# Reading an antibody interface on a DUF1491 protein

The target is a DUF1491 family protein from Alphaproteobacteria, possibly one domain of it: MSAFIHKKGDPDAGAIFLELESDRDSVQLLHRRFDFDENEIWECLNKGEPQPAYIISEQIEREITSDPDCWVISVQDKQARNIFKLSSEV

The starting binder is an antibody Fv: VH: DVQLVESGGGLVQPGGSLRLSCTVSGISVSSIHITWVRQAPGKGLEYIGYINNGGRTYYADSVKGRFTISKDTSKNTVYLQMNSLRAEDTAVYYCARYELGISGLGLWGQGTLVTVSS VL: DIQMTQSPSTLSASVGDRVTITCQSSQNLGVISRLSWYQQKPGKAPKLLIYWAIFLQSGVPSRFSGSGSGTEFTLTISSLQPDDFATYYCAGSLKPPSITFGQGTKLEIK

Predicted structure:
């Protein structure tokens, strides 16, 4: 597993776009936000279906334009893990 | 330049009460989240409570029902009201800015000592 | 609540050494691990070093690094300096805003 910050965001703003690459050119896009009770909510974008990297890159550029304070983090993990199992509360 | 300064520590008898202050400068207290952390002499760090930018509070089980966190935006200050104090509440009390997005305490005050003793 | 267990409790090392401190969480902290590392010198407040297990806080020397995810995490100092004498704490969070600190690791310079 490797991870890096593609784009730093605002530590207080909290929004994250997570690129999860399990195979070559197969990228899931996940989104973190907080609700009113400050519960961390992870949502799978694109109905949870992996997309080619260039589609995700274009989608992320639109999200950055819409929310310049967001974080963009990239993770490579070949184990194809269920993200909801990695988050004990989702 | 953002700063946090704790005050109000001192000596108090068991069963007594004490109010600590965390005075914020350089930013509005309505724009930040504050966590209280304590450290008993020679011991590690213990989370005790939190107040978000909107005033919602959360507490560790060890202090729930005895401690209350509040803020006064006109004085740009967060308070920790400590009631029913016990010897095990003896500690240095820190306020720290909680950065919700990274789940980290990026800025700390210097602390204020509370001693609970007969 | 989660439990955070640090090892070793005390570590003695010489200037220039590479040192490693470990932190184990009782539960998986997720893909983006909510784990922070703090440095505390005697008589002073803690200082944030590392957030999200691996990312360096601004102003922290590059000889510090973090690694790990899930349940096992490591703080490394690549070449120990005299200024690094301190106690180090990990802090994990399963559900913000709650935080659990490890018991601390005292780093003593020979």
């Amino acid at each position: 597993m490797s991870a890096f910050i593609h784009k730093k965001g605002d530590p207080d703003a909290g929004a994250i776009f997570l690129e999860l690459e399990s195979d070559r050119d197969s990228v899931q896009l996940l989104h973190r936000r907080f609700d009113f009770d400050e519960n961390e909510i992870w949502e799978c974008l694109n109905k949870g279906e992996p997309q080619p990297a260039y589609i995700i890159s274009e989608q992320i550029e639109r999200e950055i334009t819409s929310d310049p304070d967001c974080w963009v983090i990239s993770v490579q993990d070949k184990q194809a893990r269920n993200i909801f199992k990695l988050s004990s509360e989702v | 330049d953002v700063q946090l300064v704790e005050s109000g520590g001192g000596l108090v008898q068991p069963g007594g009460s004490l109010r600590l202050s965390c005075t914020v400068s350089g930013i509005s207290v309505s724009s930040i989240h504050i966590t209280w952390v304590r450290q008993a002499p020679g011991k590690g760090l213990e989370y005790i409570g939190y107040i978000n930018n909107g005033g919602r509070t959360y507490y560790a089980d060890s202090v729930k029902g005895r401690f209350t966190i509040s803020k006064d935006t006109s004085k740009n200050t967060v308070y920790l009201q400590m009631n029913s104090l016990r010897a095990e509440d003896t500690a240095v009390y820190y306020c720290a800015r909680y950065e919700l997005g990274i789940s980290g305490l990026g800025l700390w005050g210097q602390g204020t000592l509370v001693t609970v003793s007969s | 609540d989660i439990q955070m267990t640090q090892s070793p409790s005390t570590l003695s090392a010489s200037v220039g050494d590479r040192v490693t401190i470990t932190c184990q969480s009782s539960q998986n902290l997720g893909v983006i691990s909510r784990l922070s590392w703090y440095q505390q010198k005697p008589g002073k407040a803690p200082k944030l070093l590392i957030y999200w297990a691996i990312f360096l806080q601004s102003g922290v020397p590059s000889r510090f690094s973090g690694s790990g995810s899930g349940t096992e995490f490591t703080l490394t100092i690549s070449s120990l300096q005299p200024d690094d004498f301190a106690t180090y704490y990990c802090a994990g969070s399963l559900k913000p805003p709650s935080i659990t600190f490890g018991q601390g690791t005292k780093l003593e310079i020979k």

The site has two sides. The heavy chain meets target loops carrying P11 and the acidic D12, D37 and E38, with R32 and F34 on an adjacent strand. The light chain covers a largely nonpolar surface that includes F4, I5, I16, W71, I73 and the helical I83.

Residues labelled heavy or light belong to the antibody, numbered sequentially along each chain; all others belong to the target. Each variant is compared with the parent, the best design so far. Every structure and change in binding here is computed, not measured.

## 1. Light W52→T/I54→F

Problem: What happens when CDR-L2 gives up one aromatic residue and gains another?

Solution: The variant is far less likely to bind, by the model, and has no reliable pose. In the parent, light W52 lies against I16, W71 and I73, while light I54 only grazes A3. Threonine probably cannot cover the tryptophan's patch, though the new phenylalanine may share the blame. The parent stays.

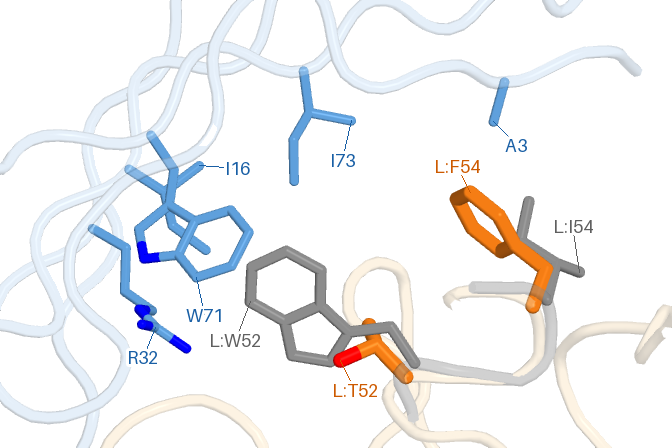
Light W52→T/I54→F laid onto the parent's pose near A3, I16, W71 and I73, with old side chains gray, new ones orange and target residues blue. Only one of the repeated predictions is pictured each time, with dashes for its possible hydrogen bonds; the text follows the consensus of the predictions, so the two can differ.

## 2. Light N28→I

Problem: How does CDR-L1 take a hydrocarbon side chain in place of an amide?

Solution: The mutation is predicted to stabilize the complex. Neither residue holds a lasting target contact, but light V31 now reaches W42 and light P96 reaches F34. The benefit may be indirect, through how the loop sits. This variant becomes the parent.

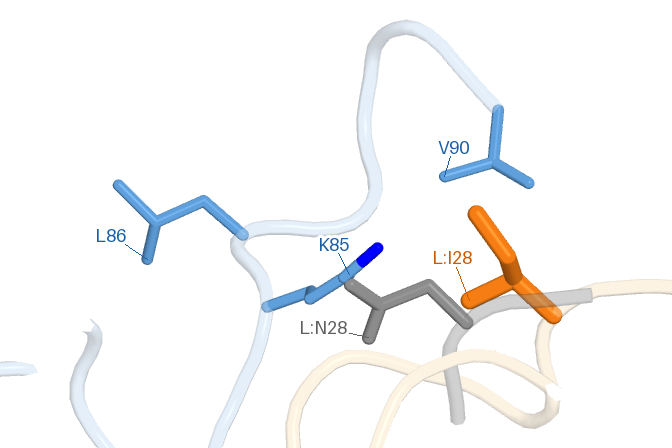
Light N28→I beside K85, L86 and V90.

## 3. Light Y51→N

Problem: Does it matter if this framework tyrosine becomes asparagine?

Solution: Predicted binding is about unchanged. The ring's contact with I5 disappears, as does that of heavy L100 with G14, so both seem dispensable here. The parent is kept.

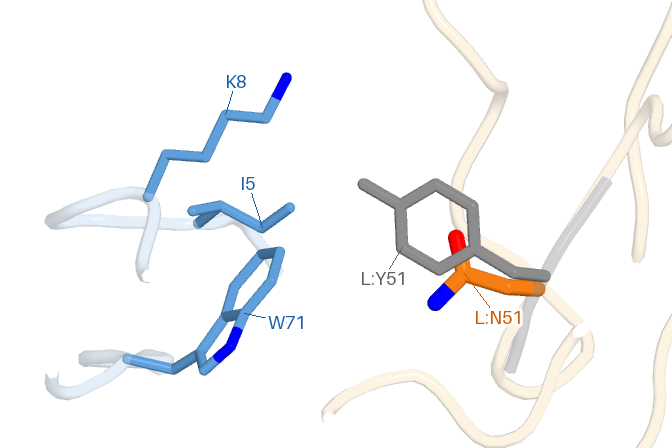
Light Y51→N near I5, K8 and W71.

## 4. Light F55→Y

Problem: What does one added hydroxyl do in CDR-L2?

Solution: It is predicted to destabilize the complex severely, leaving no dependable pose. Light F55 rests on the strand residues A3, F4 and I5. The fit is probably close enough that a hydroxyl is crowded or buried without a partner. Phenylalanine stays.

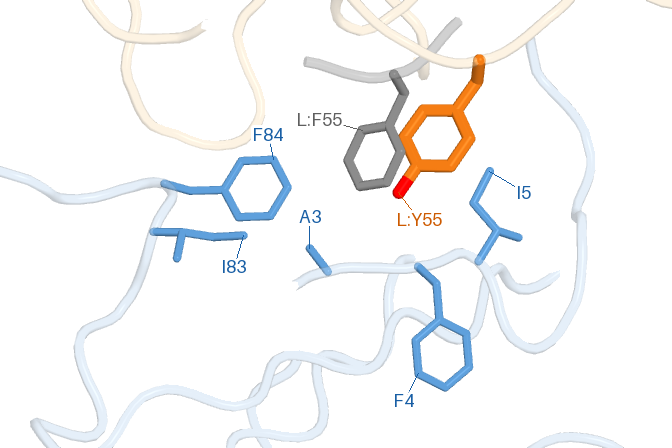
Light F55→Y with A3, F4, I5, I83 and F84.

## 5. Heavy I102→A/light V31→D

Problem: What follows from a smaller residue in CDR-H3 and an acid in CDR-L1?

Solution: Binding becomes far less likely, by the model, which cannot place the antibody with confidence. In the parent, heavy I102 touches W71, and light V31 touches W42 and L86. Alanine offers less surface, and aspartate brings charge to a greasy patch; either could be responsible. Both are dropped.

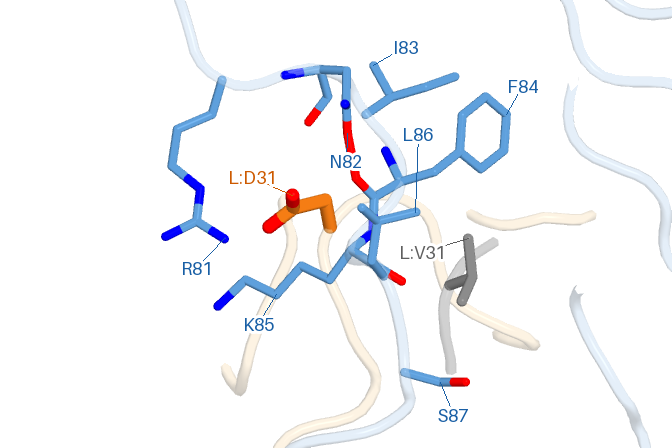
Light V31→D laid onto the parent's pose near I83, F84, L86 and S87.

## 6. Heavy H33→R/S103→N

Problem: How do arginine in CDR-H1 and asparagine in CDR-H3 fare together?

Solution: The pair is predicted to stabilize the complex. Heavy H33 lay against D12 and hydrogen-bonded to its backbone; arginine instead forms a salt bridge with E38. Heavy N103 hydrogen-bonds to R32, which serine only brushed. These gains plausibly outweigh the lost contacts of heavy R56 with F36 and light P96 with F34, though neither mutation can be credited alone. Both carry forward.

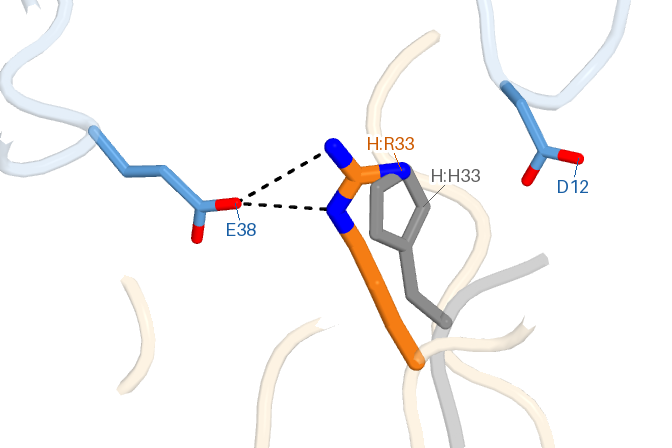
Heavy H33→R with D12 and E38.

## 7. Light K95→E

Problem: What does reversing a charge in CDR-L3 do?

Solution: The model finds the variant about as likely to bind. Lysine only skims N39 in this parent, and glutamate finds no regular partner, suggesting that the side chain matters little. Lysine remains.

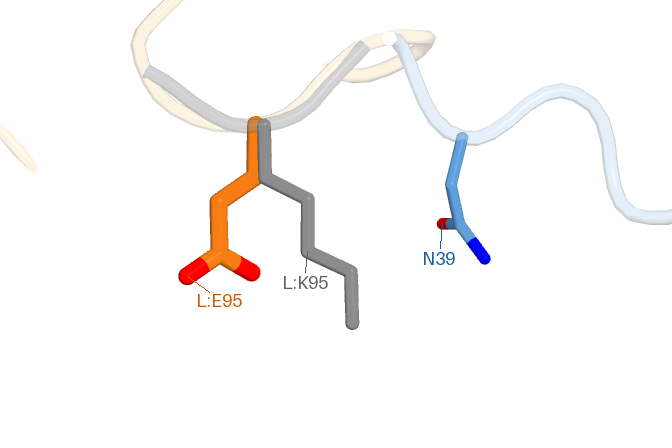
Light K95→E beside N39.

## 8. Heavy G101→Q/light I54→V

Problem: What if a CDR-H3 glycine gains a side chain while a CDR-L2 isoleucine shrinks?

Solution: Together they are predicted to destabilize the complex. Glutamine keeps glycine's backbone bonds to P11 and R32 and adds contacts with P11 through G14, R32 and F34. Valine loses faint contacts with A3 and I83.

Nearby bonds rearrange: heavy R33 replaces heavy R97 at D12, heavy L100 shifts its backbone bond from P11 to D12, and heavy Y58 releases D37. The loop may be strained despite its extra contacts, but valine's share is unknown. The parent stands.

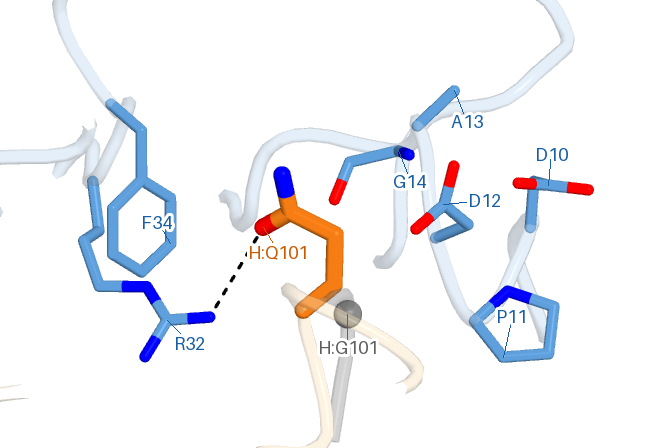
Heavy G101→Q among P11, D12, A13, G14, R32 and F34.

## 9. Light I32→L/P97→S

Problem: What comes of moving a side-chain branch in CDR-L1 and replacing a proline in CDR-L3?

Solution: This variant is more likely to bind, by the model. Leucine keeps I16 and W42 but loses F84, and neither residue at light 97 steadily touches the target. Light V31 gains I83, light R34 settles against E40, and light K95 bonds to the D37 backbone as heavy Y58 lets go. The light chain may seat better through either mutation. This is the new parent.

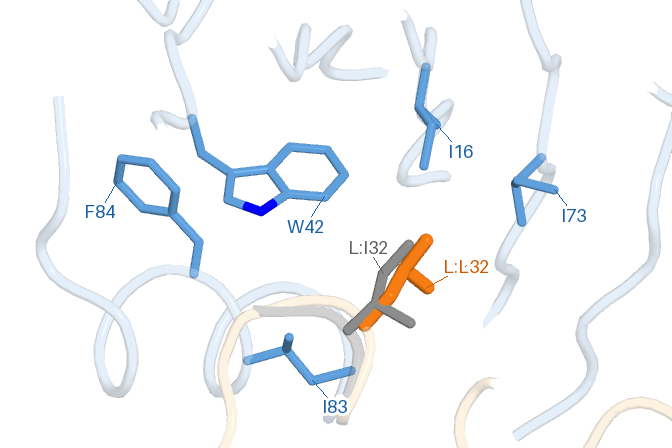
Light I32→L with I16, W42, I73, I83 and F84.

## 10. Light L32→F/R34→N

Problem: How does CDR-L1 respond to an added ring and a removed charge?

Solution: Predicted stability holds roughly level. Phenylalanine trades I16 and W42 for L18, I73 and V75, still a nonpolar setting. Asparagine replaces the E40 salt bridge with a hydrogen bond, and light K95 gains a bond to N39. Both changes may be tolerated, or they may offset each other. Neither is kept.

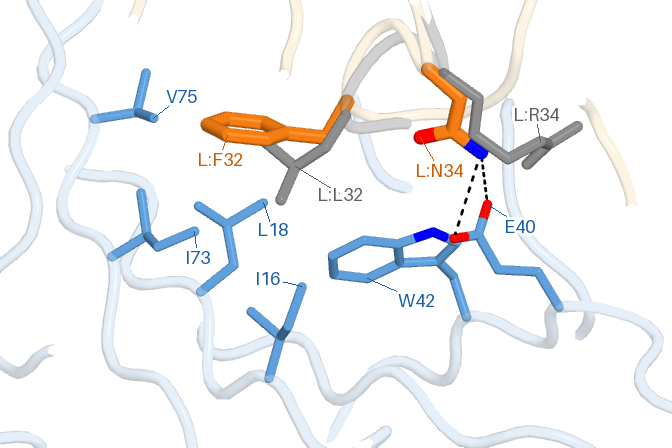
Light L32→F/R34→N near I16, L18, E40, W42, I73 and V75.

## 11. Heavy S31→V/L100→K

Problem: What is the effect of valine in CDR-H1 with lysine in CDR-H3?

Solution: The variant is less likely to bind, by the model. Heavy 31 only grazes D12 either way. Lysine retains leucine's backbone bonds to P11 and R32 and its F34 contact, but loses G14, while light V31 loses I83. A new heavy R33–D12 salt bridge does not rescue it. Charge beside F34 may be costly, though the pairing leaves that unproven. The parent stays.

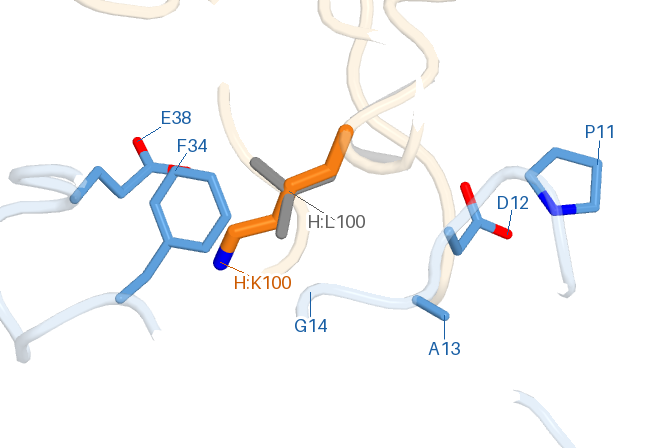
Heavy L100→K near P11, G14, F34 and E38.

## 12. Heavy E99→D/I102→P

Problem: What happens with a shorter acid and a proline in CDR-H3?

Solution: The model predicts little change in stability. Aspartate still touches P11, and proline keeps W71 while adding P11, so it apparently supplies enough nonpolar surface. Light Y51 also reaches W71, and the heavy R97–D12 salt bridge is lost. The parent is retained.

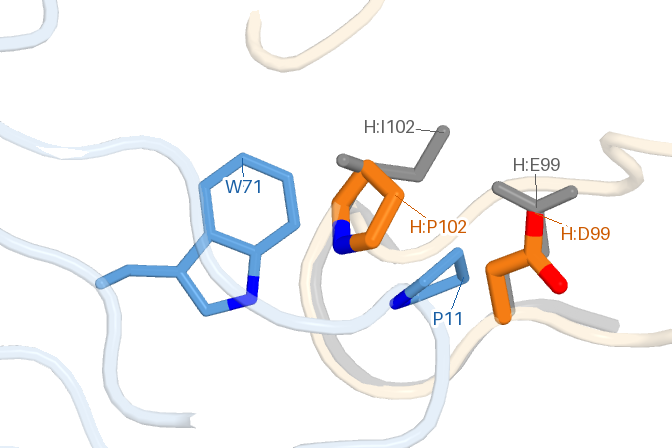
Heavy E99→D/I102→P beside P11 and W71.

## 13. Light V31→E/P96→K

Problem: What do an acid in CDR-L1 and a base in CDR-L3 do together?

Solution: A large destabilization of the complex is predicted. Valine sat among W42, I83 and S87, whereas glutamate lies against K85. Lysine loses proline's contact with E38. The light chain appears to shift, with light L32 leaving W42 and light W52 reaching F84. As in variant 5, an acid at light 31 is a suspect, but again it is not tested alone. Both are discarded.

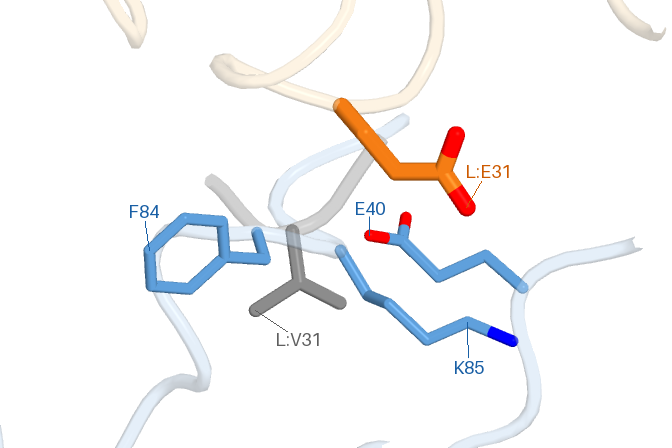
Light V31→E near E40, F84 and K85, with the parent laid onto the variant's pose.

## 14. Heavy R97→Y/light S58→G

Problem: How do tyrosine in CDR-H3 and glycine in CDR-L2 affect the complex?

Solution: Binding is about equally likely, by the model. Tyrosine rests against D12 and hydrogen-bonds to it, apparently standing in for the salt bridge. Glycine gives up only a glancing contact with K8. Elsewhere, heavy N103 gains E40, light L32 gains F84, and light V31 loses I83. The parent remains.

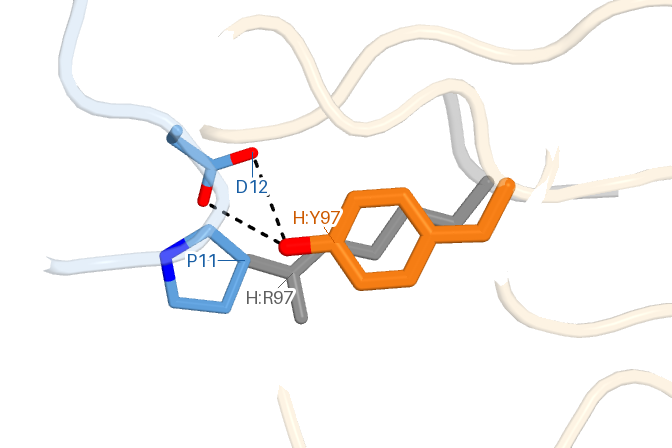
Heavy R97→Y with P11 and D12.

## 15. Light P96→E

Problem: What if this CDR-L3 proline becomes an acid?

Solution: The mutation is predicted to destabilize the complex. Proline sits against E38, while glutamate only brushes it and F34. Heavy N52 gains a bond to E38, but heavy Y50, light V31 and light R34 each lose packing. Repulsion from E38 could contribute. Yet lysine also lost this contact in variant 13, so proline's shape may matter beyond charge. Proline stays.

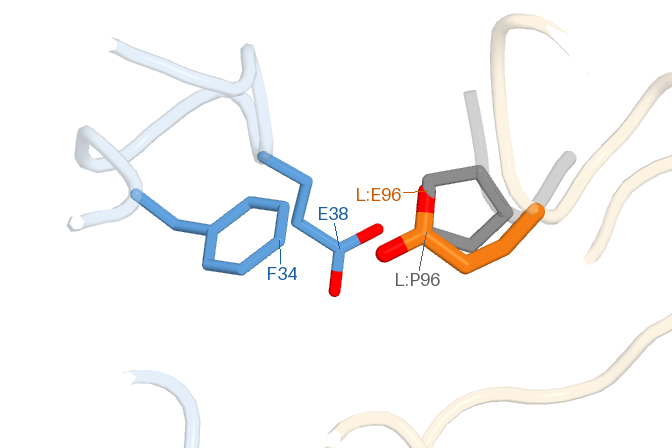
Light P96→E beside F34 and E38.

## 16. Heavy N103→K/light F55→V

Problem: What results from lysine in CDR-H3 and valine in CDR-L2?

Solution: The model rates binding as much less likely and finds no trustworthy pose. Lysine would put a positive charge where asparagine bonds to R32, and valine removes the ring lying on A3, F4 and I5. With variant 4, this suggests a close fit at light 55, although lysine may contribute. Neither carries forward.

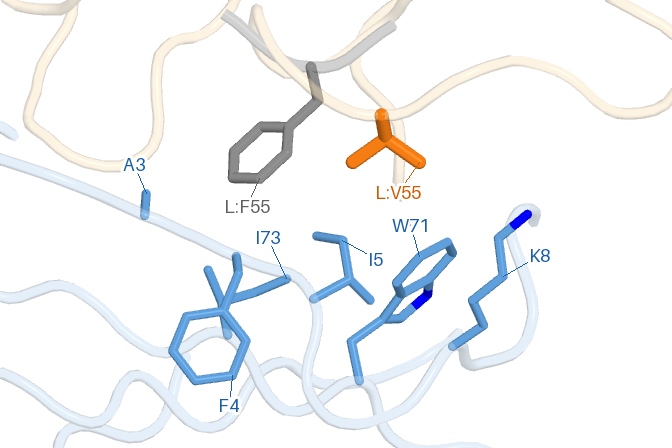
Light F55→V near A3, F4, I5 and W71.

## 17. Light V31→I

Problem: What does one more carbon do at this CDR-L1 position?

Solution: The complex is predicted to be about as stable. Isoleucine keeps W42 and I83 but not S87, consistent with a patch that accepts either branched hydrocarbon. Valine is retained.

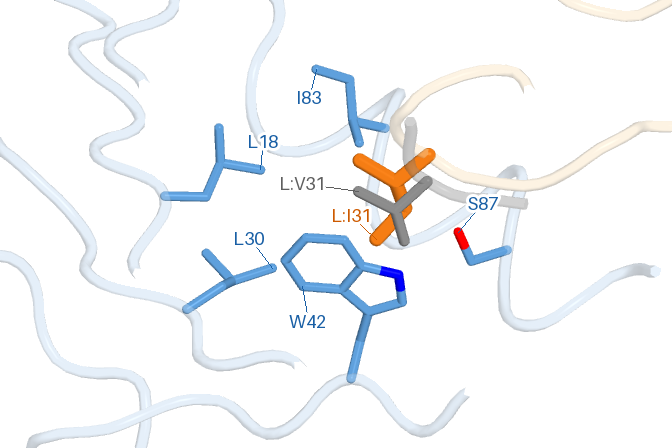
Light V31→I with L18, W42, I83 and S87.

## What this target wants

The best design is variant 9, which carries heavy H33→R/S103→N and light N28→I/I32→L/P97→S. It has a confidently modelled interface, where light I28 now touches L86, and is predicted to be far more likely to bind than the start.

Its sequence is: VH: DVQLVESGGGLVQPGGSLRLSCTVSGISVSSIRITWVRQAPGKGLEYIGYINNGGRTYYADSVKGRFTISKDTSKNTVYLQMNSLRAEDTAVYYCARYELGINGLGLWGQGTLVTVSS VL: DIQMTQSPSTLSASVGDRVTITCQSSQILGVLSRLSWYQQKPGKAPKLLIYWAIFLQSGVPSRFSGSGSGTEFTLTISSLQPDDFATYYCAGSLKPSSITFGQGTKLEIK

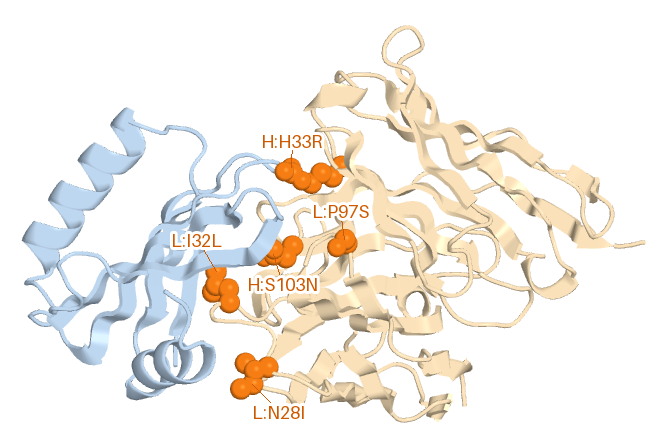
The whole final complex, with the target pale blue, the antibody pale orange and side chains that differ from the start as orange spheres.

On the nonpolar side, the predictions favor phenylalanine at light 55 against A3, F4 and I5, the clearest requirement from a single mutation. They also support tryptophan at light 52 over I16, W71 and I73, valine or isoleucine at light 31, and hydrophobic residues at light 28, light 32 and heavy 102.

On the polar side, they favor heavy R33 at E38 together with heavy N103 at R32, and proline at light 96. Heavy L100 and G101 are best retained, with their backbones bonded to P11 and R32. Light 51 and 95 appear permissive, and hydrogen bonds may substitute for the salt bridges at light 34 and heavy 97.

The predictions argue against tyrosine at light 55 and glutamate at light 96. Paired mutations also caution against acids at light 31, lysine at heavy 100 or 103, glutamine at heavy 101, and shrinking light 52 or 55.